A tyrosine on a helix, next to a β-strand with backbone available for pairing, marks this site on a bacterial acyl-CoA thioester hydrolase. The binder is a nanobody, numbered sequentially rather than by an antibody scheme. Every structure and binding change here is a computer prediction, not an observation.

Target sequence: MSRLHEVSVEFEVPFHDVDILHIVWHGHYYKYMEYGRTALMRSRGLDVPDLQRLGYASLLVDSHCRYTYPLRYADRVRVDAWFVSVTPRLVVAYRIRNLNQDRCSARGQTILVTTDQEGRLLPETPDALLKYLV

Starting nanobody: EVQLVESGGGLVQPGRSLTLSCAASGFNIEDYKMGWYRQAPGKQRELVAAISDVGTEYADSVKGRFTISRDNAKNSIYLQMNSLRPEDTALYYCAATRGRGSILIYYWGQGTQVTVSS

In silico complex, binder last:
Amino acid sequence: MSRLHEVSVEFEVPFHDVDILHIVWHGHYYKYMEYGRTALMRSRGLDVPDLQRLGYASLLVDSHCRYTYPLRYADRVRVDAWFVSVTPRLVVAYRIRNLNQDRCSARGQTILVTTDQEGRLLPETPDALLKYLV
Amino acid sequence: EVQLVESGGGLVQPGRSLTLSCAASGFNIEDYKMGWYRQAPGKQRELVAAISDVGTEYADSVKGRFTISRDNAKNSIYLQMNSLRPEDTALYYCAATRGRGSILIYYWGQGTQVTVSS
Repeated sequence: MSRLHEVSVEFEVPFHDVDILHIVWHGHYYKYMEYGRTALMRSRGLDVPDLQRLGYASLLVDSHCRYTYPLRYADRVRVDAWFVSVTPRLVVAYRIRNLNQDRCSARGQTILVTTDQEGRLLPETPDALLKYLV
Repeated sequence: EVQLVESGGGLVQPGRSLTLSCAASGFNIEDYKMGWYRQAPGKQRELVAAISDVGTEYADSVKGRFTISRDNAKNSIYLQMNSLRPEDTALYYCAATRGRGSILIYYWGQGTQVTVSS
């Protein structure tokens, strides 16, 4: 079984993401995961404006990233993003690969909860959203 | 919204032919680079063939045997696979690729299995 609704994004490491150790500073990996998550949500028709129109928002409540191989200036990077589950919370998994060295650079996961327009946390993913995710 | 559905896979004998189809919805294939990729067990996904407004491209291993085509009216692409070999055995994915600023975005289908064996 392939990953649920997997998308990939590819880009080049810019100079300003690199630190004094000549590698990408670890915090930028969360930005890279967000590139993948944005493409994933857009592919389902659930970008931020779509959620707002439906009366909802997504709030990140947990994230982690495990680093296994560096990214350096001008490396080509691929971020794969897919849903692990879509209810009661959105759980998105990521793989970040260094394409120049053909190595996995990081793996990660984020957990998002759905809120209403007043910012109230909903206990599960609304049925109105689930139809876009299955 | 973006959906790619592959079909046409199966078990075939070496030397035979198959045609794979990919139906796209939620976007117009004319605006994308469309392609077929394959993944054999234990290997990475590799490009097989791609088609866009600027032309076609093929992996060296399939040139002369495989032909990619598209039908904009049906919003679909096809892969004609002739002279199939056991090494063509893989899960075949339809893909749509589009740039957005400095980022390339790949949308993947679920894949259709092609198995070439006696």

The nanobody's CDR3 loop runs along the target strand, pairing with the backbone of target S8 and E10 and reaching the helix tyrosine, Y35. Every replacement is in the binder, and each mutant is compared with the parent sequence, the best design up to that point.

Q: Binder R100 sits near the like-charged target R42, L104 pairs with the backbone of target E10, and Y106 packs and hydrogen-bonds with target S8 and E10. Is the R100I, L104T, Y106W mutant predicted to bind worse than the parent sequence?

A: Yes, it is worse. I100 has no steady contact, T104 and W106 keep the old interactions, and binder E1 gains packing against target R44. With a possible repulsion removed, the contacts do not explain the loss.

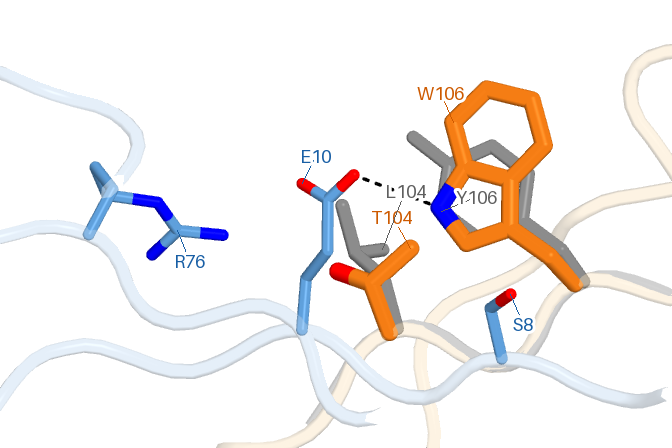
Y106W and L104T by target S8, E10 and R76, with old side chains gray, new ones orange and target residues blue. Here and below, any dashes link polar atoms that lie close in one sampled model; the discussion ignores those that don't recur across predictions.

Q: In CDR3, G99 has no steady contact, S102 grazes target E10 and F11, and I103 rests against target V9 and Y35. Is the modelled effect of G99V, S102T and I103R on affinity positive, negative or null?

A: Strongly negative. No reliable binding arrangement emerges. A charge on a largely nonpolar patch is a plausible cause, though losing glycine's flexibility could also matter.

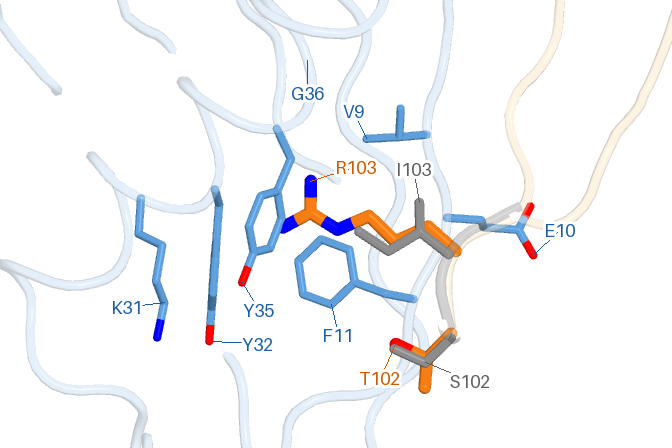
I103R and S102T, overlaid on the parent pose near target V9, F11 and Y35.

Q: Binder S102 brushes the target strand, Y106 lies across target S8 and E10, and Y107 contacts target V7 and S43. Would ordering S102W, Y106E and Y107I be expected to give me a better binder?

A: No, a far worse one, which cannot be placed confidently on the target. Two rings disappear together, and the new glutamate may be repelled by target E10.

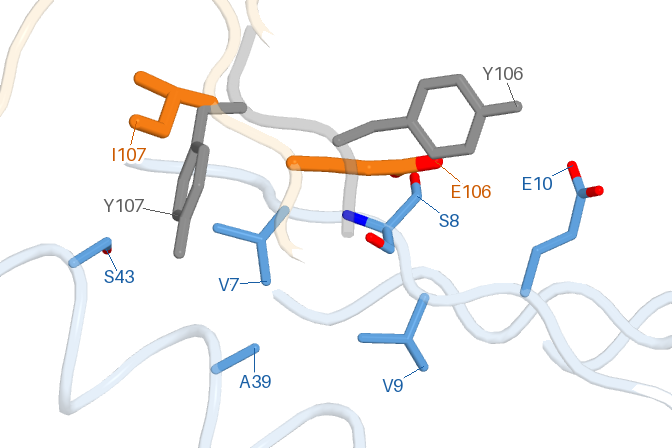
Y106E and Y107I, overlaid on the parent pose near target V7, S8, E10 and S43.

Q: N28 in CDR1 makes no lasting contact, while binder I103 touches target V9 and Y35. Is the N28S, I103R mutant predicted to bind worse?

A: Yes, far worse, with no dependable pose. Arginine is the likelier culprit, since it replaces a nonpolar side chain within the interface.

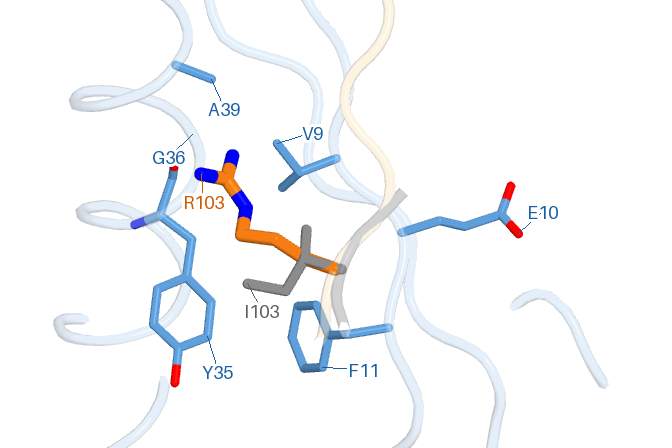
I103R, overlaid on the parent pose near target V9, F11 and Y35.

Q: Binder L104 and Y106 pair with the target strand, and Y107 spans target V7 and S43. Is the computed effect of L104I, Y106L and Y107A positive, negative or null?

A: Strongly negative. The binder's position becomes uncertain. Leucine cannot form a side-chain hydrogen bond and alanine has little reach, so both probably make poor substitutes for tyrosine here.

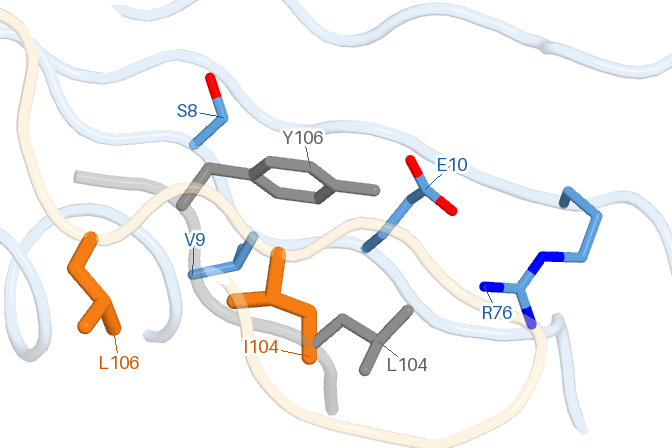
Y106L and L104I, overlaid on the parent pose near target S8, V9, E10 and R76.

Q: Binder N28 has no steady contact, I103 meets target V9 and Y35, and L104 pairs with target E10. Would N28A, I103Y and L104I give me a better predicted binder?

A: No, a worse one. I104 keeps the backbone bond, but Y103 packs only against target V9. Losing target Y35 may be the cost, perhaps because the new ring's polar hydroxyl is hard to accommodate.

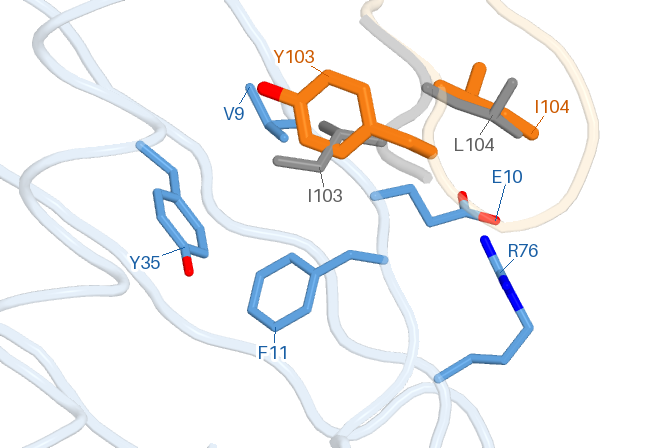
I103Y and L104I beside target V9, E10, F11 and Y35.

Q: Binder L104 and Y106 both hydrogen-bond to target E10, and Y106 also pairs with target S8. Is the L104I, Y106W mutant modelled as a worse binder?

A: Yes, it is worse. I104 adds packing against target E10, as binder E1 does against target R44. However, W106 lacks the hydrogen bond to target E10, and binder I103 loses target Y35. These losses may outweigh the gains.

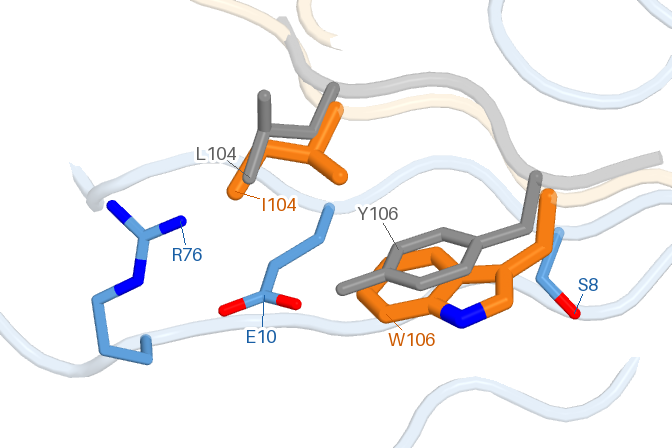
Y106W and L104I beside target S8, E10 and R76.

Q: Binder Y106 covers target S8 and E10, and Y107 covers target V7 and S43. Is the predicted effect of Y106M and Y107W positive, negative or null?

A: Negative. M106 retains only target S8, and W107 only target V7. Binder I103 also loses target Y35, although framework Q44 gains target R97. The tyrosines seem better shaped to reach both of their partners.

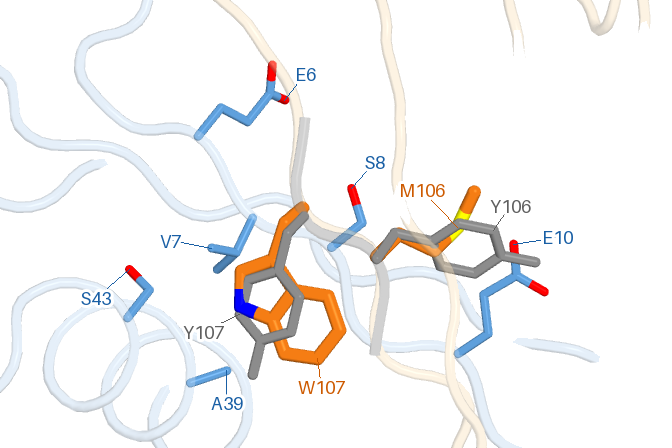
Y106M and Y107W beside target V7, S8, E10 and S43.

Q: Binder I105 leans on target V9, and Y107 on target V7 and S43. Should I expect a better binder from ordering I105L and Y107P?

A: No, a far worse one, with no convincing complex. Proline lacks both an aromatic ring and a backbone NH, so it probably costs packing and distorts the paired strand.

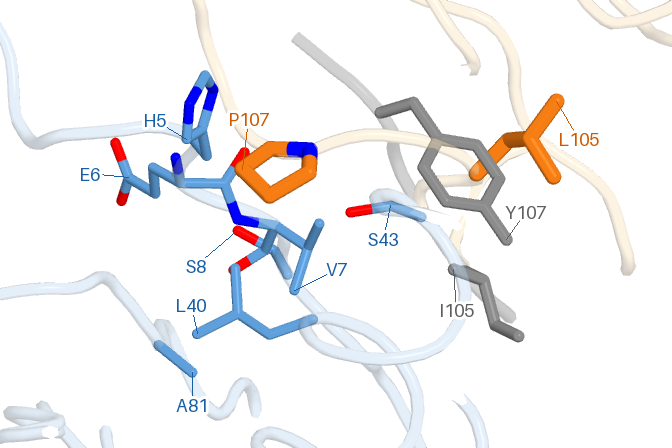
Y107P and I105L, overlaid on the parent pose near target V7, S8 and S43.

Q: Binder I103 sits against target V9 and Y35, and L104 holds target E10 through the backbone. Is the I103W, L104I mutant predicted to bind worse?

A: No, it is better, and it becomes the parent sequence. W103 reaches target F11 as well as V9 and Y35, while I104 keeps the backbone bond and packs against target E10. Binder E1 gains target R44, and binder R100 is no longer close to target R42. Because L104I also appears in losing mutants, fuller coverage of the nonpolar patch by W103 is the likelier reason, but neither replacement is tested alone.

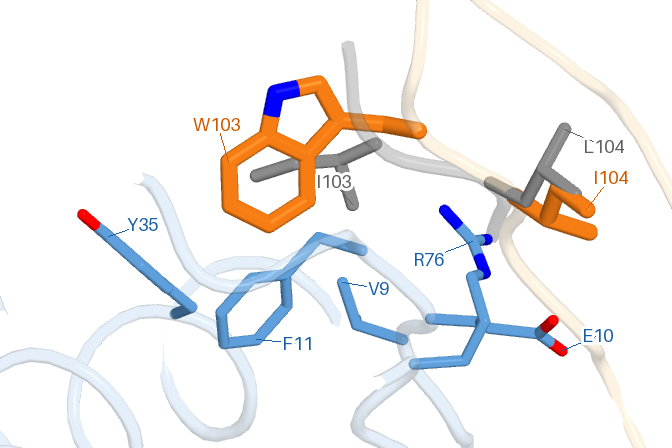
I103W and L104I beside target V9, E10, F11 and Y35.

Q: Binder I104 now packs and pairs with target E10, and Y107 still touches target V7 and S43. Is the modelled effect of I104Y and Y107R positive, negative or null?

A: Strongly negative. No trustworthy pose remains. Tyrosine may be too bulky at 104, or arginine may be a poor partner for the nonpolar target V7.

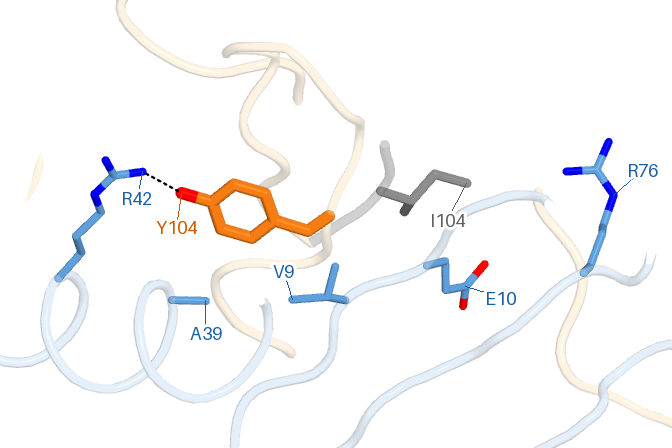
I104Y with target V9, E10 and R76.

Q: Binder I105 only skims target S8 and V9 in this parent sequence, while Y106 engages target S8 and E10. Would I105S and Y106L give me a better predicted binder?

A: No, a far worse one, without a settled placement. Serine favors a strand less than isoleucine does, and leucine gives up tyrosine's ring and hydroxyl. Either could loosen the pairing.

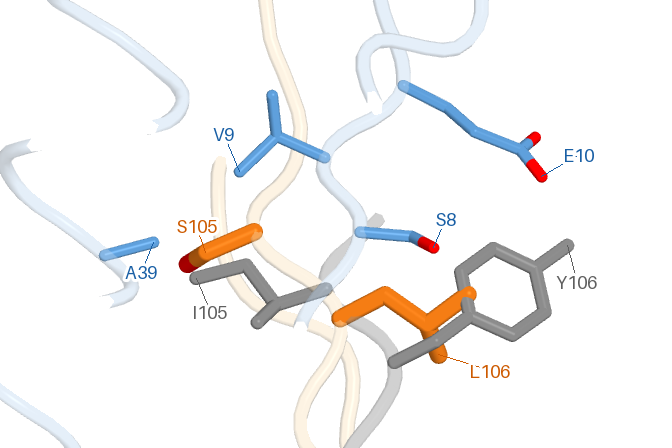
Y106L and I105S with target S8, V9, E10 and A39.

Q: Binder S102 lightly touches target E10, F11 and R76, and Y107 bridges target V7 and S43. Is the S102P, Y107L mutant computed to bind worse?

A: Yes, it is worse. P102 stays peripheral, and L107 keeps target V7 but misses S43. Binder I105 regains packing against target V9, while binder R100 again nears target R42. The lost helix contact and renewed repulsion may both contribute.

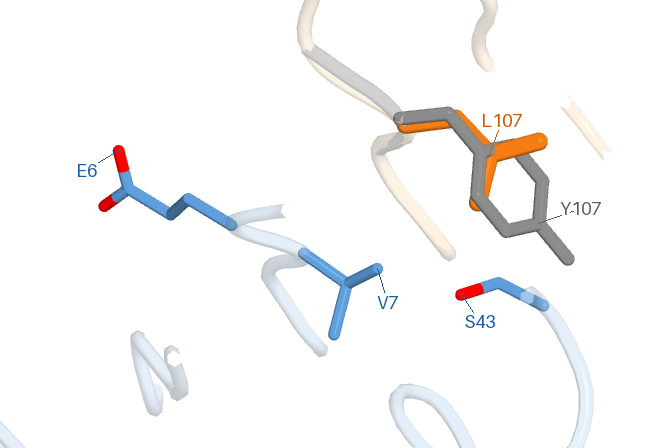
Y107L beside target E6, V7 and S43.

Q: Binder W103 covers target V9, F11 and Y35, and I104 lies against target E10. Is the predicted effect of W103R and I104L positive, negative or null?

A: Strongly negative. No credible complex forms. Leucine at 104 is compatible with the starting pose, so suspicion again falls on a charge at 103.

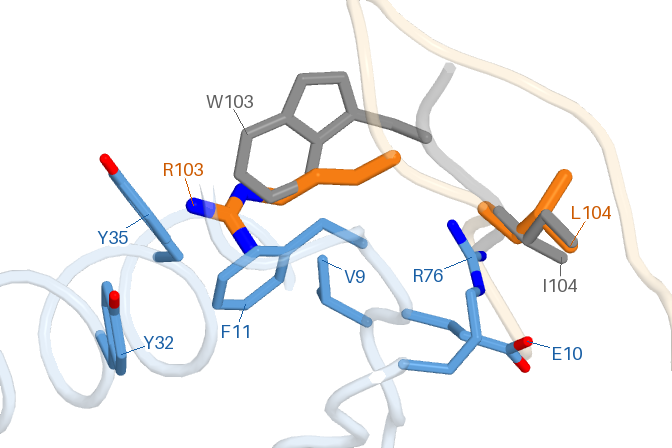
W103R and I104L, overlaid on the parent pose near target V9, E10, F11 and Y35.

Q: Binder Y106 contacts target S8 and E10, and Y107 contacts target V7 and S43. Would ordering Y106L and Y107R be expected to improve my binder?

A: No, it is far worse, and its pose is unresolved. As in earlier mutants, removing both rings probably strips away much of the packing along the target strand.

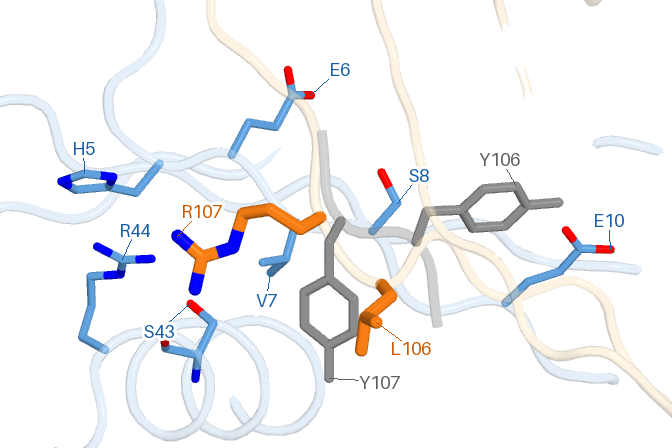
Y106L and Y107R, overlaid on the parent pose near target V7, S8, E10 and S43.

Q: K33 in CDR1 has no steady contact, binder W103 covers target V9, F11 and Y35, and I104 pairs with target E10. Is the K33R, W103R, I104L mutant predicted to bind worse?

A: Yes, far worse, again with no reliable pose. The conservative CDR1 replacement apparently cannot offset trading a large ring for a charge.

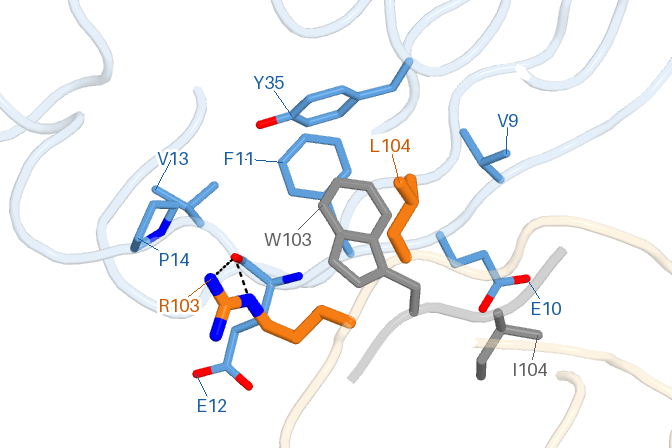
W103R and I104L with target V9, E10, F11 and Y35.

Q: Binder G99 makes no lasting contact, and S102 grazes target E10, F11 and R76. Is the modelled effect of G99A and S102R positive, negative or null?

A: Positive, and both replacements join the parent sequence. A99 has no steady contact, and R102 only brushes target E10, F11, E12 and Y35, so the contacts explain little. Arginine may complement the nearby glutamates, and alanine may stiffen the loop.

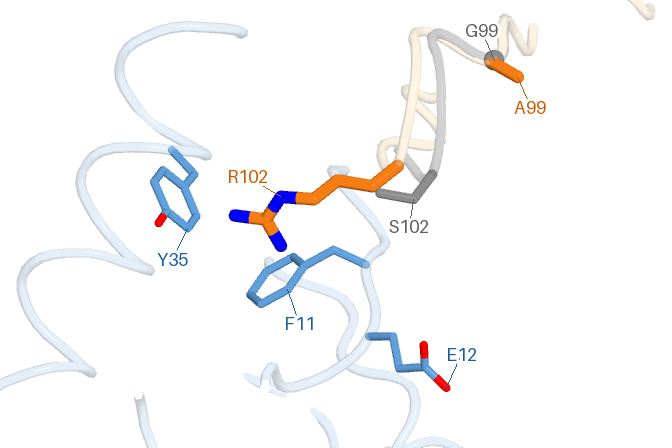
S102R and G99A with target F11, E12 and Y35.

Q: In CDR3, T97 and R100 have no steady contacts, while W103 rests on target V9, F11 and Y35. Would ordering T97I, R100I and W103F give me a better predicted binder?

A: Yes, a better one, and all three are kept. F103 covers the same patch, and neither isoleucine makes a steady contact. Binder R102 gains a hydrogen bond to target Y35, and binder Y106 gains packing against target E10. Framework Q44 and Q110 lose hydrogen bonds to target D102 and S2, respectively. The smaller ring may leave room for the neighboring arginine, but the replacements cannot be credited separately.

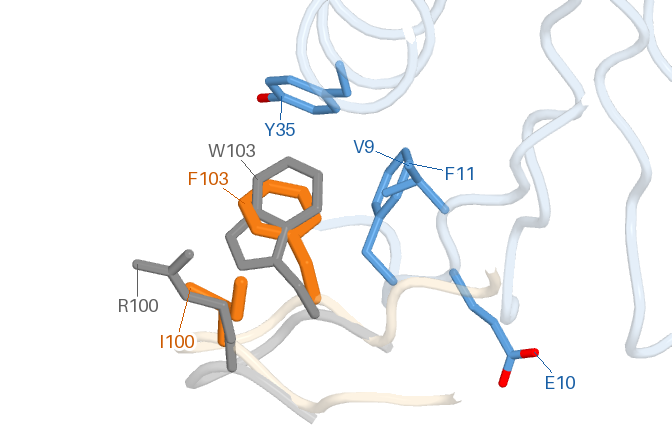
W103F and R100I with target V9, E10, F11 and Y35.

This mutant is the best overall and is predicted to bind far better than the starting nanobody. It carries T97I, G99A, R100I, S102R, I103F and L104I.

Final sequence: EVQLVESGGGLVQPGRSLTLSCAASGFNIEDYKMGWYRQAPGKQRELVAAISDVGTEYADSVKGRFTISRDNAKNSIYLQMNSLRPEDTALYYCAAIRAIGRFIIYYWGQGTQVTVSS

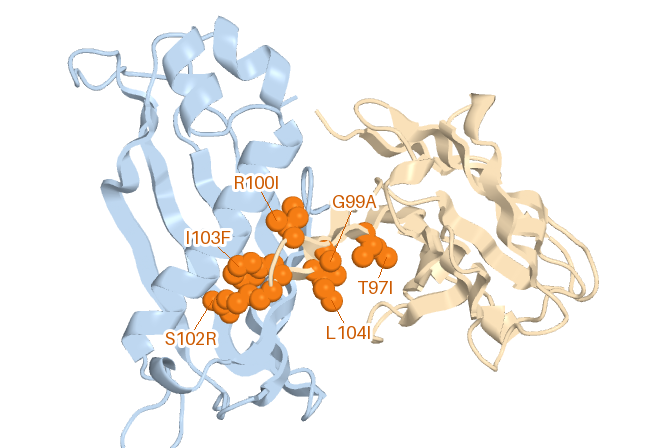
The final complex, with the target pale blue, the binder pale orange and side chains that differ from the start as orange spheres.

The predictions favor a CDR3 that pairs with the target strand, joining the backbone of binder 104 and 106 to target E10 and S8. They prefer tyrosine at binder 106, to pack and hydrogen-bond with target E10, and at 107, to span target V7 and S43. Every mutant replacing either tyrosine fares worse, though always alongside other changes. Binder 103 does best with phenylalanine or tryptophan over target V9, F11 and Y35. Isoleucine suits binder 104 and 105, and arginine at binder 102 can hydrogen-bond to target Y35.

The framework supports this core: binder E1 and R45 form salt bridges with target R44 and E6, binder V2 pairs with target S43, and binder W108 contacts target E6, V7 and S8. The predictions argue against arginine at binder 103, against losing the ring at 106 or 107, and, more tentatively, against tyrosine at 103 or proline and serine within the paired stretch.